The binder covers a face of β-strands on a DUF3617 family protein from Altericroceibacterium indicum, where aromatic and aliphatic side chains lie among glutamines and charged groups. It is a helical minibinder of 72 residues. All structures and binding outcomes described here are computational estimates, and none has been measured.

Target sequence: MRSFSVQPGRWLVAGLALAGAVPALAAGGKLAMLDSLDKGMWELRVRGNERLERICMRNGREFIQVEHRQPGCERFVVKDSPNEVIVQYTCHGNGYGRTSIRKEASGLAQLKSQGISNGRPFSIDAELRRVGSC

Starting binder sequence: SEERLKRLYEEYYLIKMVMEDDDVDPAKIIKFLKENGMPNMAEIYIKFANMDPEEQERVLKELKEEIEAAEA

At the start, the binder's first helix lies across target residues Q88, Y96, R98, G115, I116 and P121, while its second covers F76, Q88 and T90. Each candidate makes one swap in the parent sequence, the best design up to that point, and is compared with it.

## Candidate 1: Y13R

Binder Y13, in helix 1, hydrogen-bonds to target Q88 and rests against Y96 and G115. With arginine in its place, computed binding goes down, and the parent sequence stays. The candidate cannot be placed reliably on the target, so its contacts are unknown. A flexible, charged chain may be a poor substitute for a flat ring here.

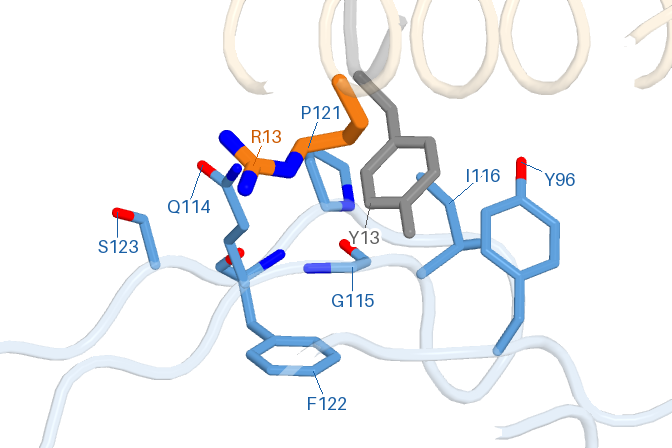
Y13R laid onto the earlier design's pose, with the old side chain in gray, the new one in orange and target Y96, Q114, G115, I116, P121, F122 and S123 in blue. Here and below, any dashes link polar atoms that lie close in one sampled model; some don't hold up in repeat predictions, and the text doesn't count them.

## Candidate 2: E20D

This swap shortens a helix 1 glutamate that only grazes target Q114. It is predicted to be neutral and is not kept. The modelled placement is uncertain, which makes this weak evidence that the position is tolerant.

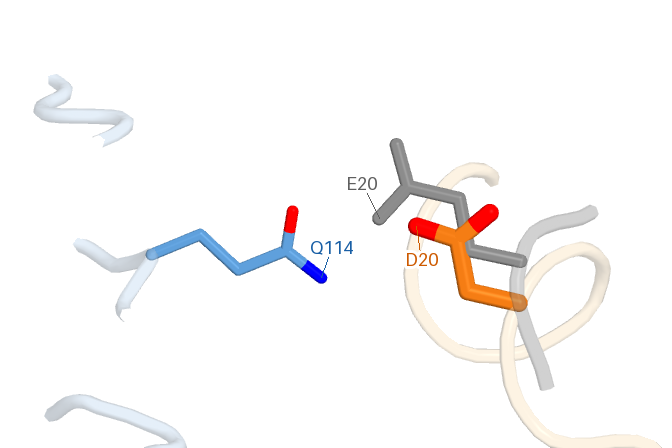
E20D beside target Q114.

## Candidate 3: M17D

Binder M17, also in helix 1, lies against target Q88 and R98. Aspartate here is predicted to bind far better, and the candidate becomes the parent sequence.

D17 keeps the contact with R98 and adds a salt bridge to it, a likely source of the gain, since methionine offers nothing to balance the arginine's charge. The binder also shifts: its K6 and E10 reach target I116, and its Y13 leaves Y96 and hydrogen-bonds to the backbone of F122. These rearrangements may contribute too.

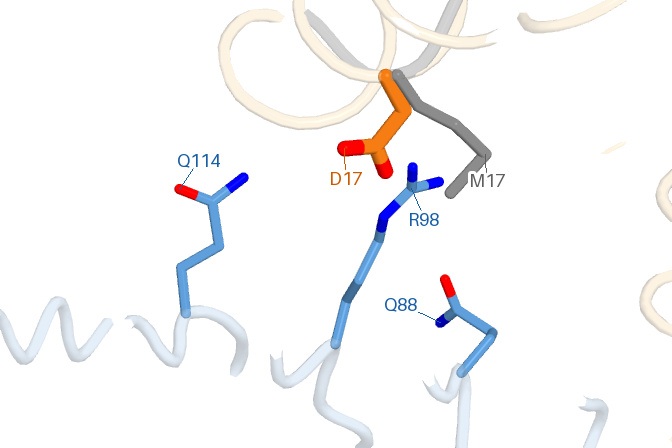
M17D with the old binder laid onto the new pose, near target Q88, R98 and Q114.

## Candidate 4: Y13T

Binder Y13 now sits on target Q114 and G115, in addition to bonding to the F122 backbone. Computed binding goes down sharply with threonine, so tyrosine stays. No dependable pose emerges, but a short, branched side chain probably cannot cover the surface that the ring does.

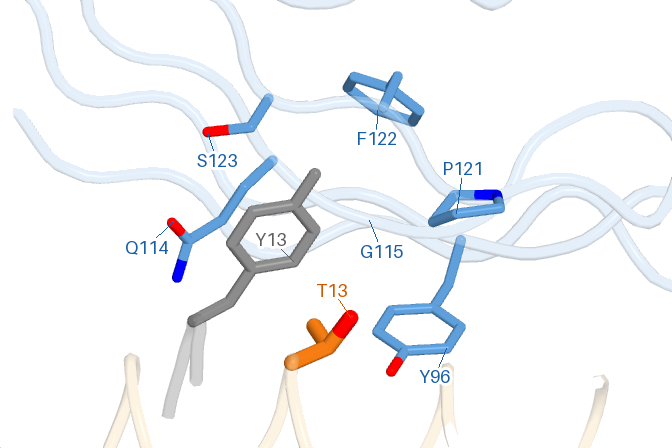
Y13T with target Y96, Q114, G115, P121, F122 and S123.

## Candidate 5: Y13F

Phenylalanine retains the ring that meets target Q114 and G115 and lacks the hydroxyl available to the F122 backbone. The swap is predicted to be beneficial and is carried forward.

F13 contacts Q114, G115 and now S123, while binder K16 and D17 both gain hydrogen bonds to Q114. The bond to F122 thus appears dispensable. Removing the hydroxyl may let the ring settle over the glycine, where no side chain is in the way, and bring neighboring polar groups within reach.

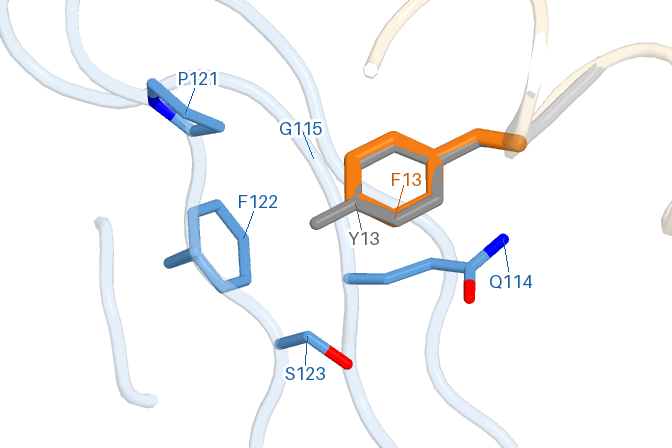
Y13F with target Q114, G115, P121, F122 and S123.

## Candidate 6: F32H

In helix 2, binder F32 spans target E74, R75, F76, Q88 and T90. The histidine candidate is predicted to bind far worse and is dropped. H32 touches only F76, and a hydrogen bond that the parent makes between binder E10 and target Y96 disappears. The smaller, more polar ring seems unable to fill this broad site.

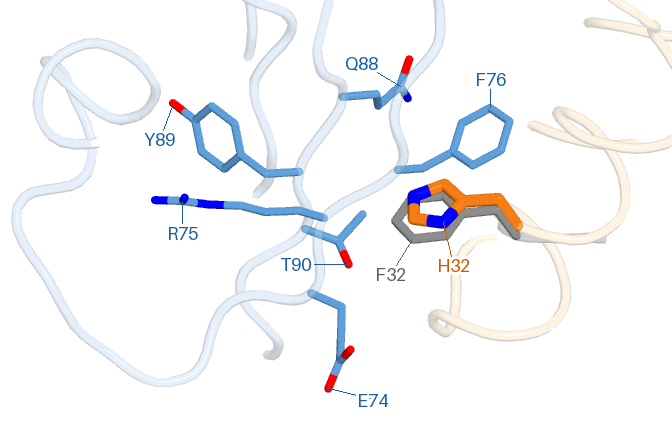
F32H among target E74, R75, F76, Q88, Y89 and T90.

## Candidate 7: D17I

Isoleucine replaces the binder aspartate that forms a salt bridge with target R98 and a hydrogen bond with Q114. The change is predicted to be deleterious, and D17 remains.

I17 still touches R98 but can make neither polar interaction, which probably accounts for the decline. Other contacts reshuffle: binder Y9 gains target I116 and F13 gains Y96 and R98, whereas K6 and E10 lose I116 and E10 loses its bond to Y96.

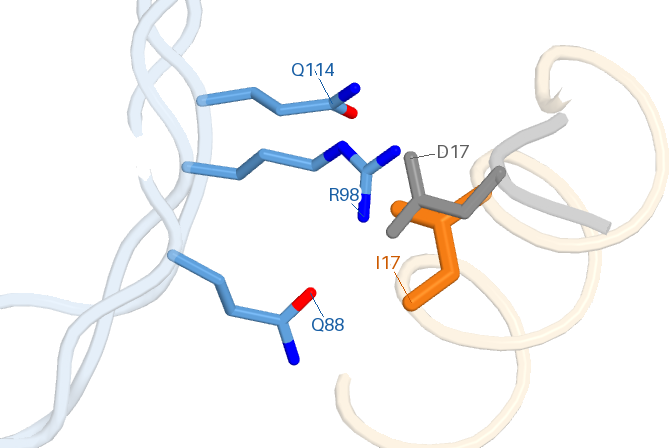
D17I near target Q88, R98 and Q114.

## Candidate 8: F13H

Here histidine takes the place of the binder ring lying over target Q114, G115 and S123. Computed binding goes down by a large margin, leaving the parent sequence unchanged.

The binder moves, H13 retains only Q114, and binder E10 no longer bonds to target Y96. Taken with the arginine, threonine and tyrosine results, this suggests that position 13 needs a large, mostly nonpolar ring, and that aromaticity alone is insufficient.

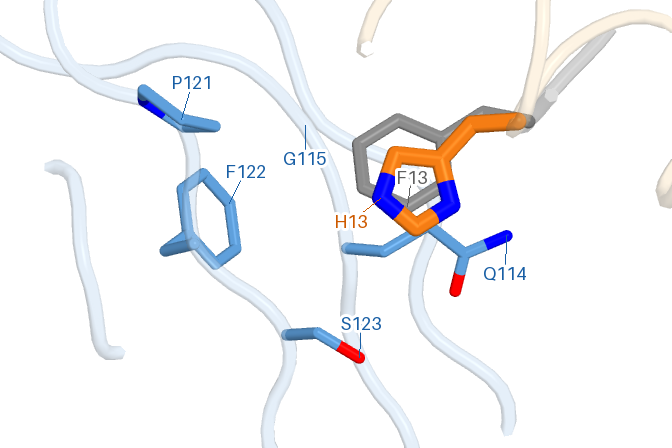
F13H with target Q114, G115, P121, F122 and S123.

## Candidate 9: D17E

This swap adds a methylene to the binder acid that engages target R98 and Q114. It is predicted to be strongly deleterious and is set aside.

E17 keeps both the contact and the salt bridge with R98, but lacks the hydrogen bond to Q114. Aspartate's shorter reach may hold the carboxylate where it can serve both partners, although that difference does not fully explain why glutamate fares so poorly.

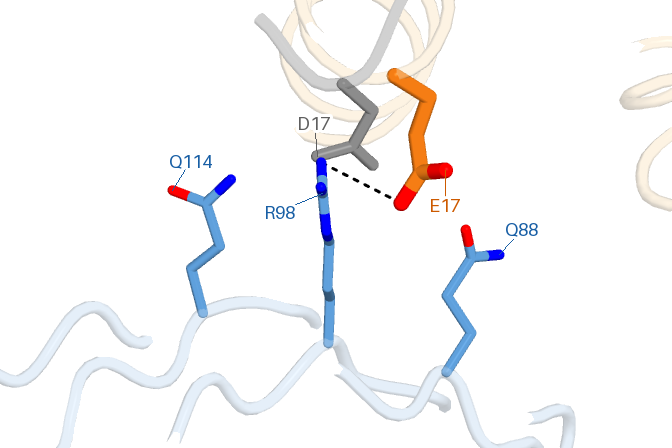
D17E near target Q88, R98 and Q114.

## Candidate 10: K28H

Binder K28, in helix 2, leans on target F76. With histidine there, the design is predicted to bind much worse, so lysine is retained.

H28 still meets F76, and binder F32 gains target Y89, but the hydrogen bonds from binder E10 to Y96 and from binder K16 to Q114 are lost. The local contact does not explain the drop. The swap may disturb how helix 1 sits across the interface.

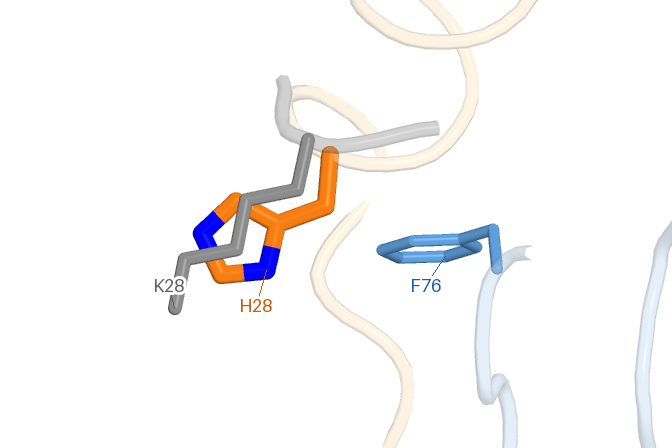
K28H beside target F76.

## Candidate 11: I29L

The neighboring binder residue, I29, also touches target F76. Computed binding goes up with leucine, and this candidate becomes the parent sequence. L29 has the same partner, so the contacts offer no clear reason. Moving the branch away from the backbone may improve the fit against the ring, and leucine generally suits a helix better than isoleucine does.

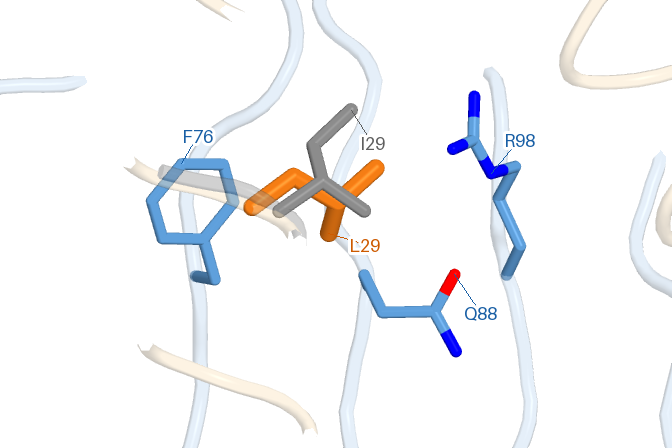
I29L with target F76, Q88 and R98.

## Candidate 12: L29Y

Tyrosine replaces the binder leucine resting on target F76. The result is predicted to bind worse, and leucine stays.

Y29 keeps F76, reaches Q88 and hydrogen-bonds to Q88 and R98, while binder N36 gains target H92. More contacts therefore need not raise predicted binding. The bulky ring may crowd the site, or its new bonds may not repay the cost of stripping water from polar groups.

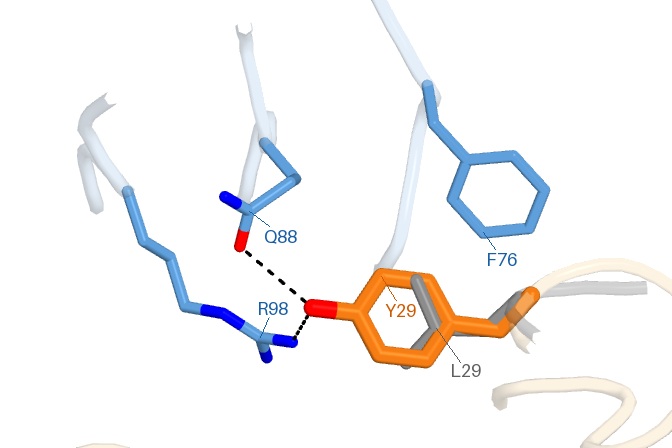
L29Y with target F76, Q88 and R98.

## Candidate 13: P39E

Binder P39, in helix 3, has no persistent contact with the target. Glutamate is predicted to be neutral and is not adopted. E39 finds no lasting partner either, probably the reason such different chemistry matters so little.

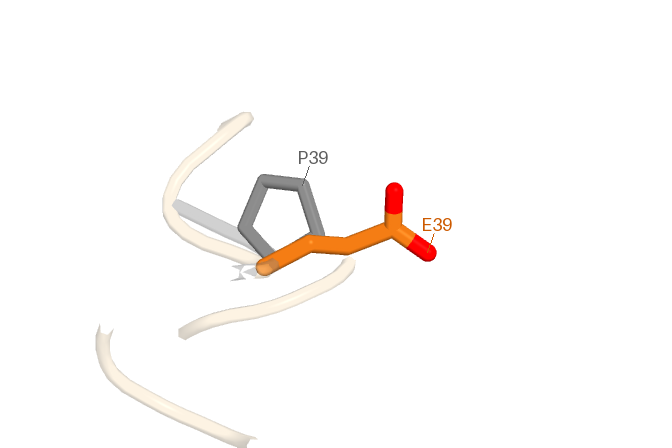
P39E, with no target residue close enough to draw.

## Candidate 14: L14T

Binder L14 belongs to helix 1 but does not consistently touch the target. Computed binding is about level with threonine, and the parent sequence stands. T14 likewise has no regular partner. The bond from binder E10 to target Y96 is lost without evident cost, suggesting that its loss alone does not explain the earlier declines.

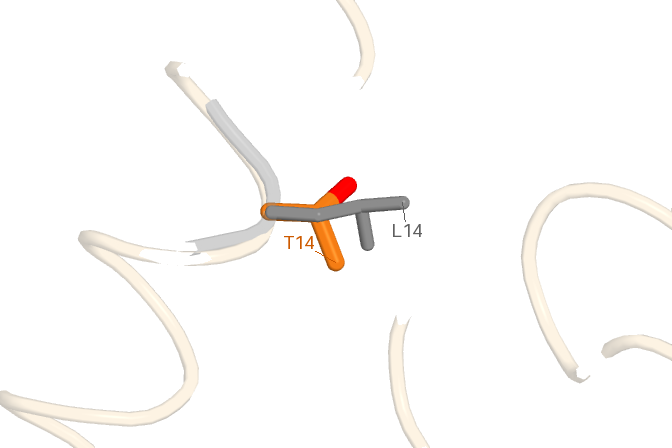
L14T, with no target residue near enough to show.

## Candidate 15: M41E

From helix 3, binder M41 reaches target Y96. The glutamate candidate is predicted to bind about as well, and methionine is kept. E41 also lies against Y96, so this contact may need only a stretch of side-chain carbon, which both residues supply.

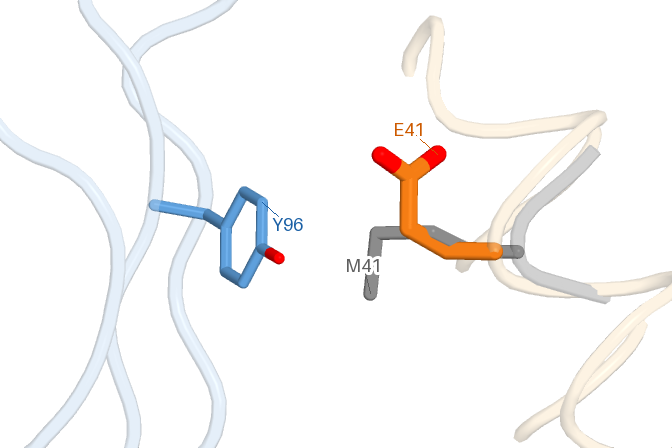
M41E beside target Y96.

## Candidate 16: E68A

Binder E68, in helix 4, makes no sustained contact with the target. Trimming it to alanine leaves computed binding essentially unchanged, and the swap is not carried forward. A68 also stays off the interface, consistent with a charge that contributes little there.

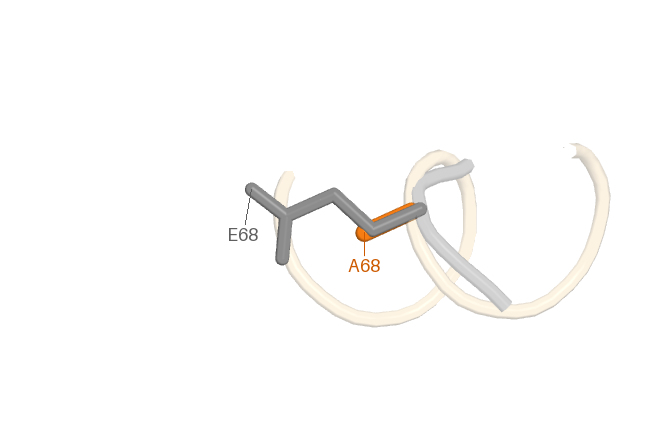
E68A, with no target residue within drawing range.

## The design and what the target favors

The best design carries M17D, Y13F and I29L. It is predicted to bind far better than the start, and its interface is modelled with confidence.

Final binder sequence: SEERLKRLYEEYFLIKDVMEDDDVDPAKLIKFLKENGMPNMAEIYIKFANMDPEEQERVLKELKEEIEAAEA

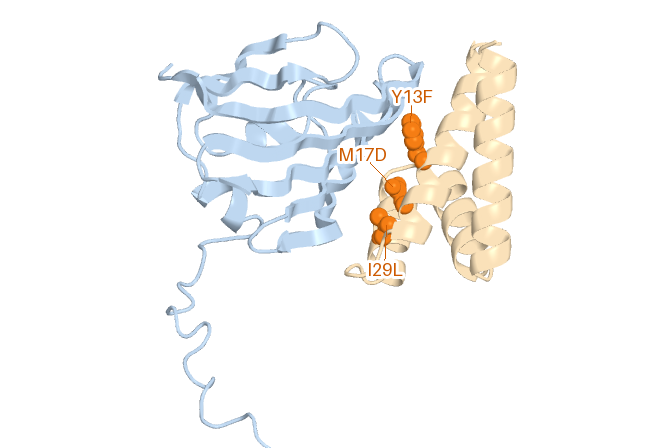
The whole final complex, with the target in pale blue, the binder in pale orange and the side chains that differ from the start as orange spheres.

On helix 1, the predictions favor phenylalanine at binder position 13, over target Q114, G115 and S123, and aspartate at 17, paired with R98 and Q114. On helix 2, they favor a group of side chains around target F76: lysine at 28, leucine at 29 and phenylalanine at 32, the last extending to E74, R75, Q88 and T90. Binder K16 bonds to target Q114 and binder D21 forms a salt bridge with R98, but neither is tested by a swap. Positions 14, 39, 41 and 68, and less certainly 20, each tolerate the one replacement tried.

The predictions argue against histidine at 13, 28 or 32, a small or charged residue at 13, a longer acid or a hydrophobic residue at 17, and tyrosine at 29. Overall, they favor nonpolar rings that cover the strands and a short acid beside target R98, with fit counting for more than added contacts.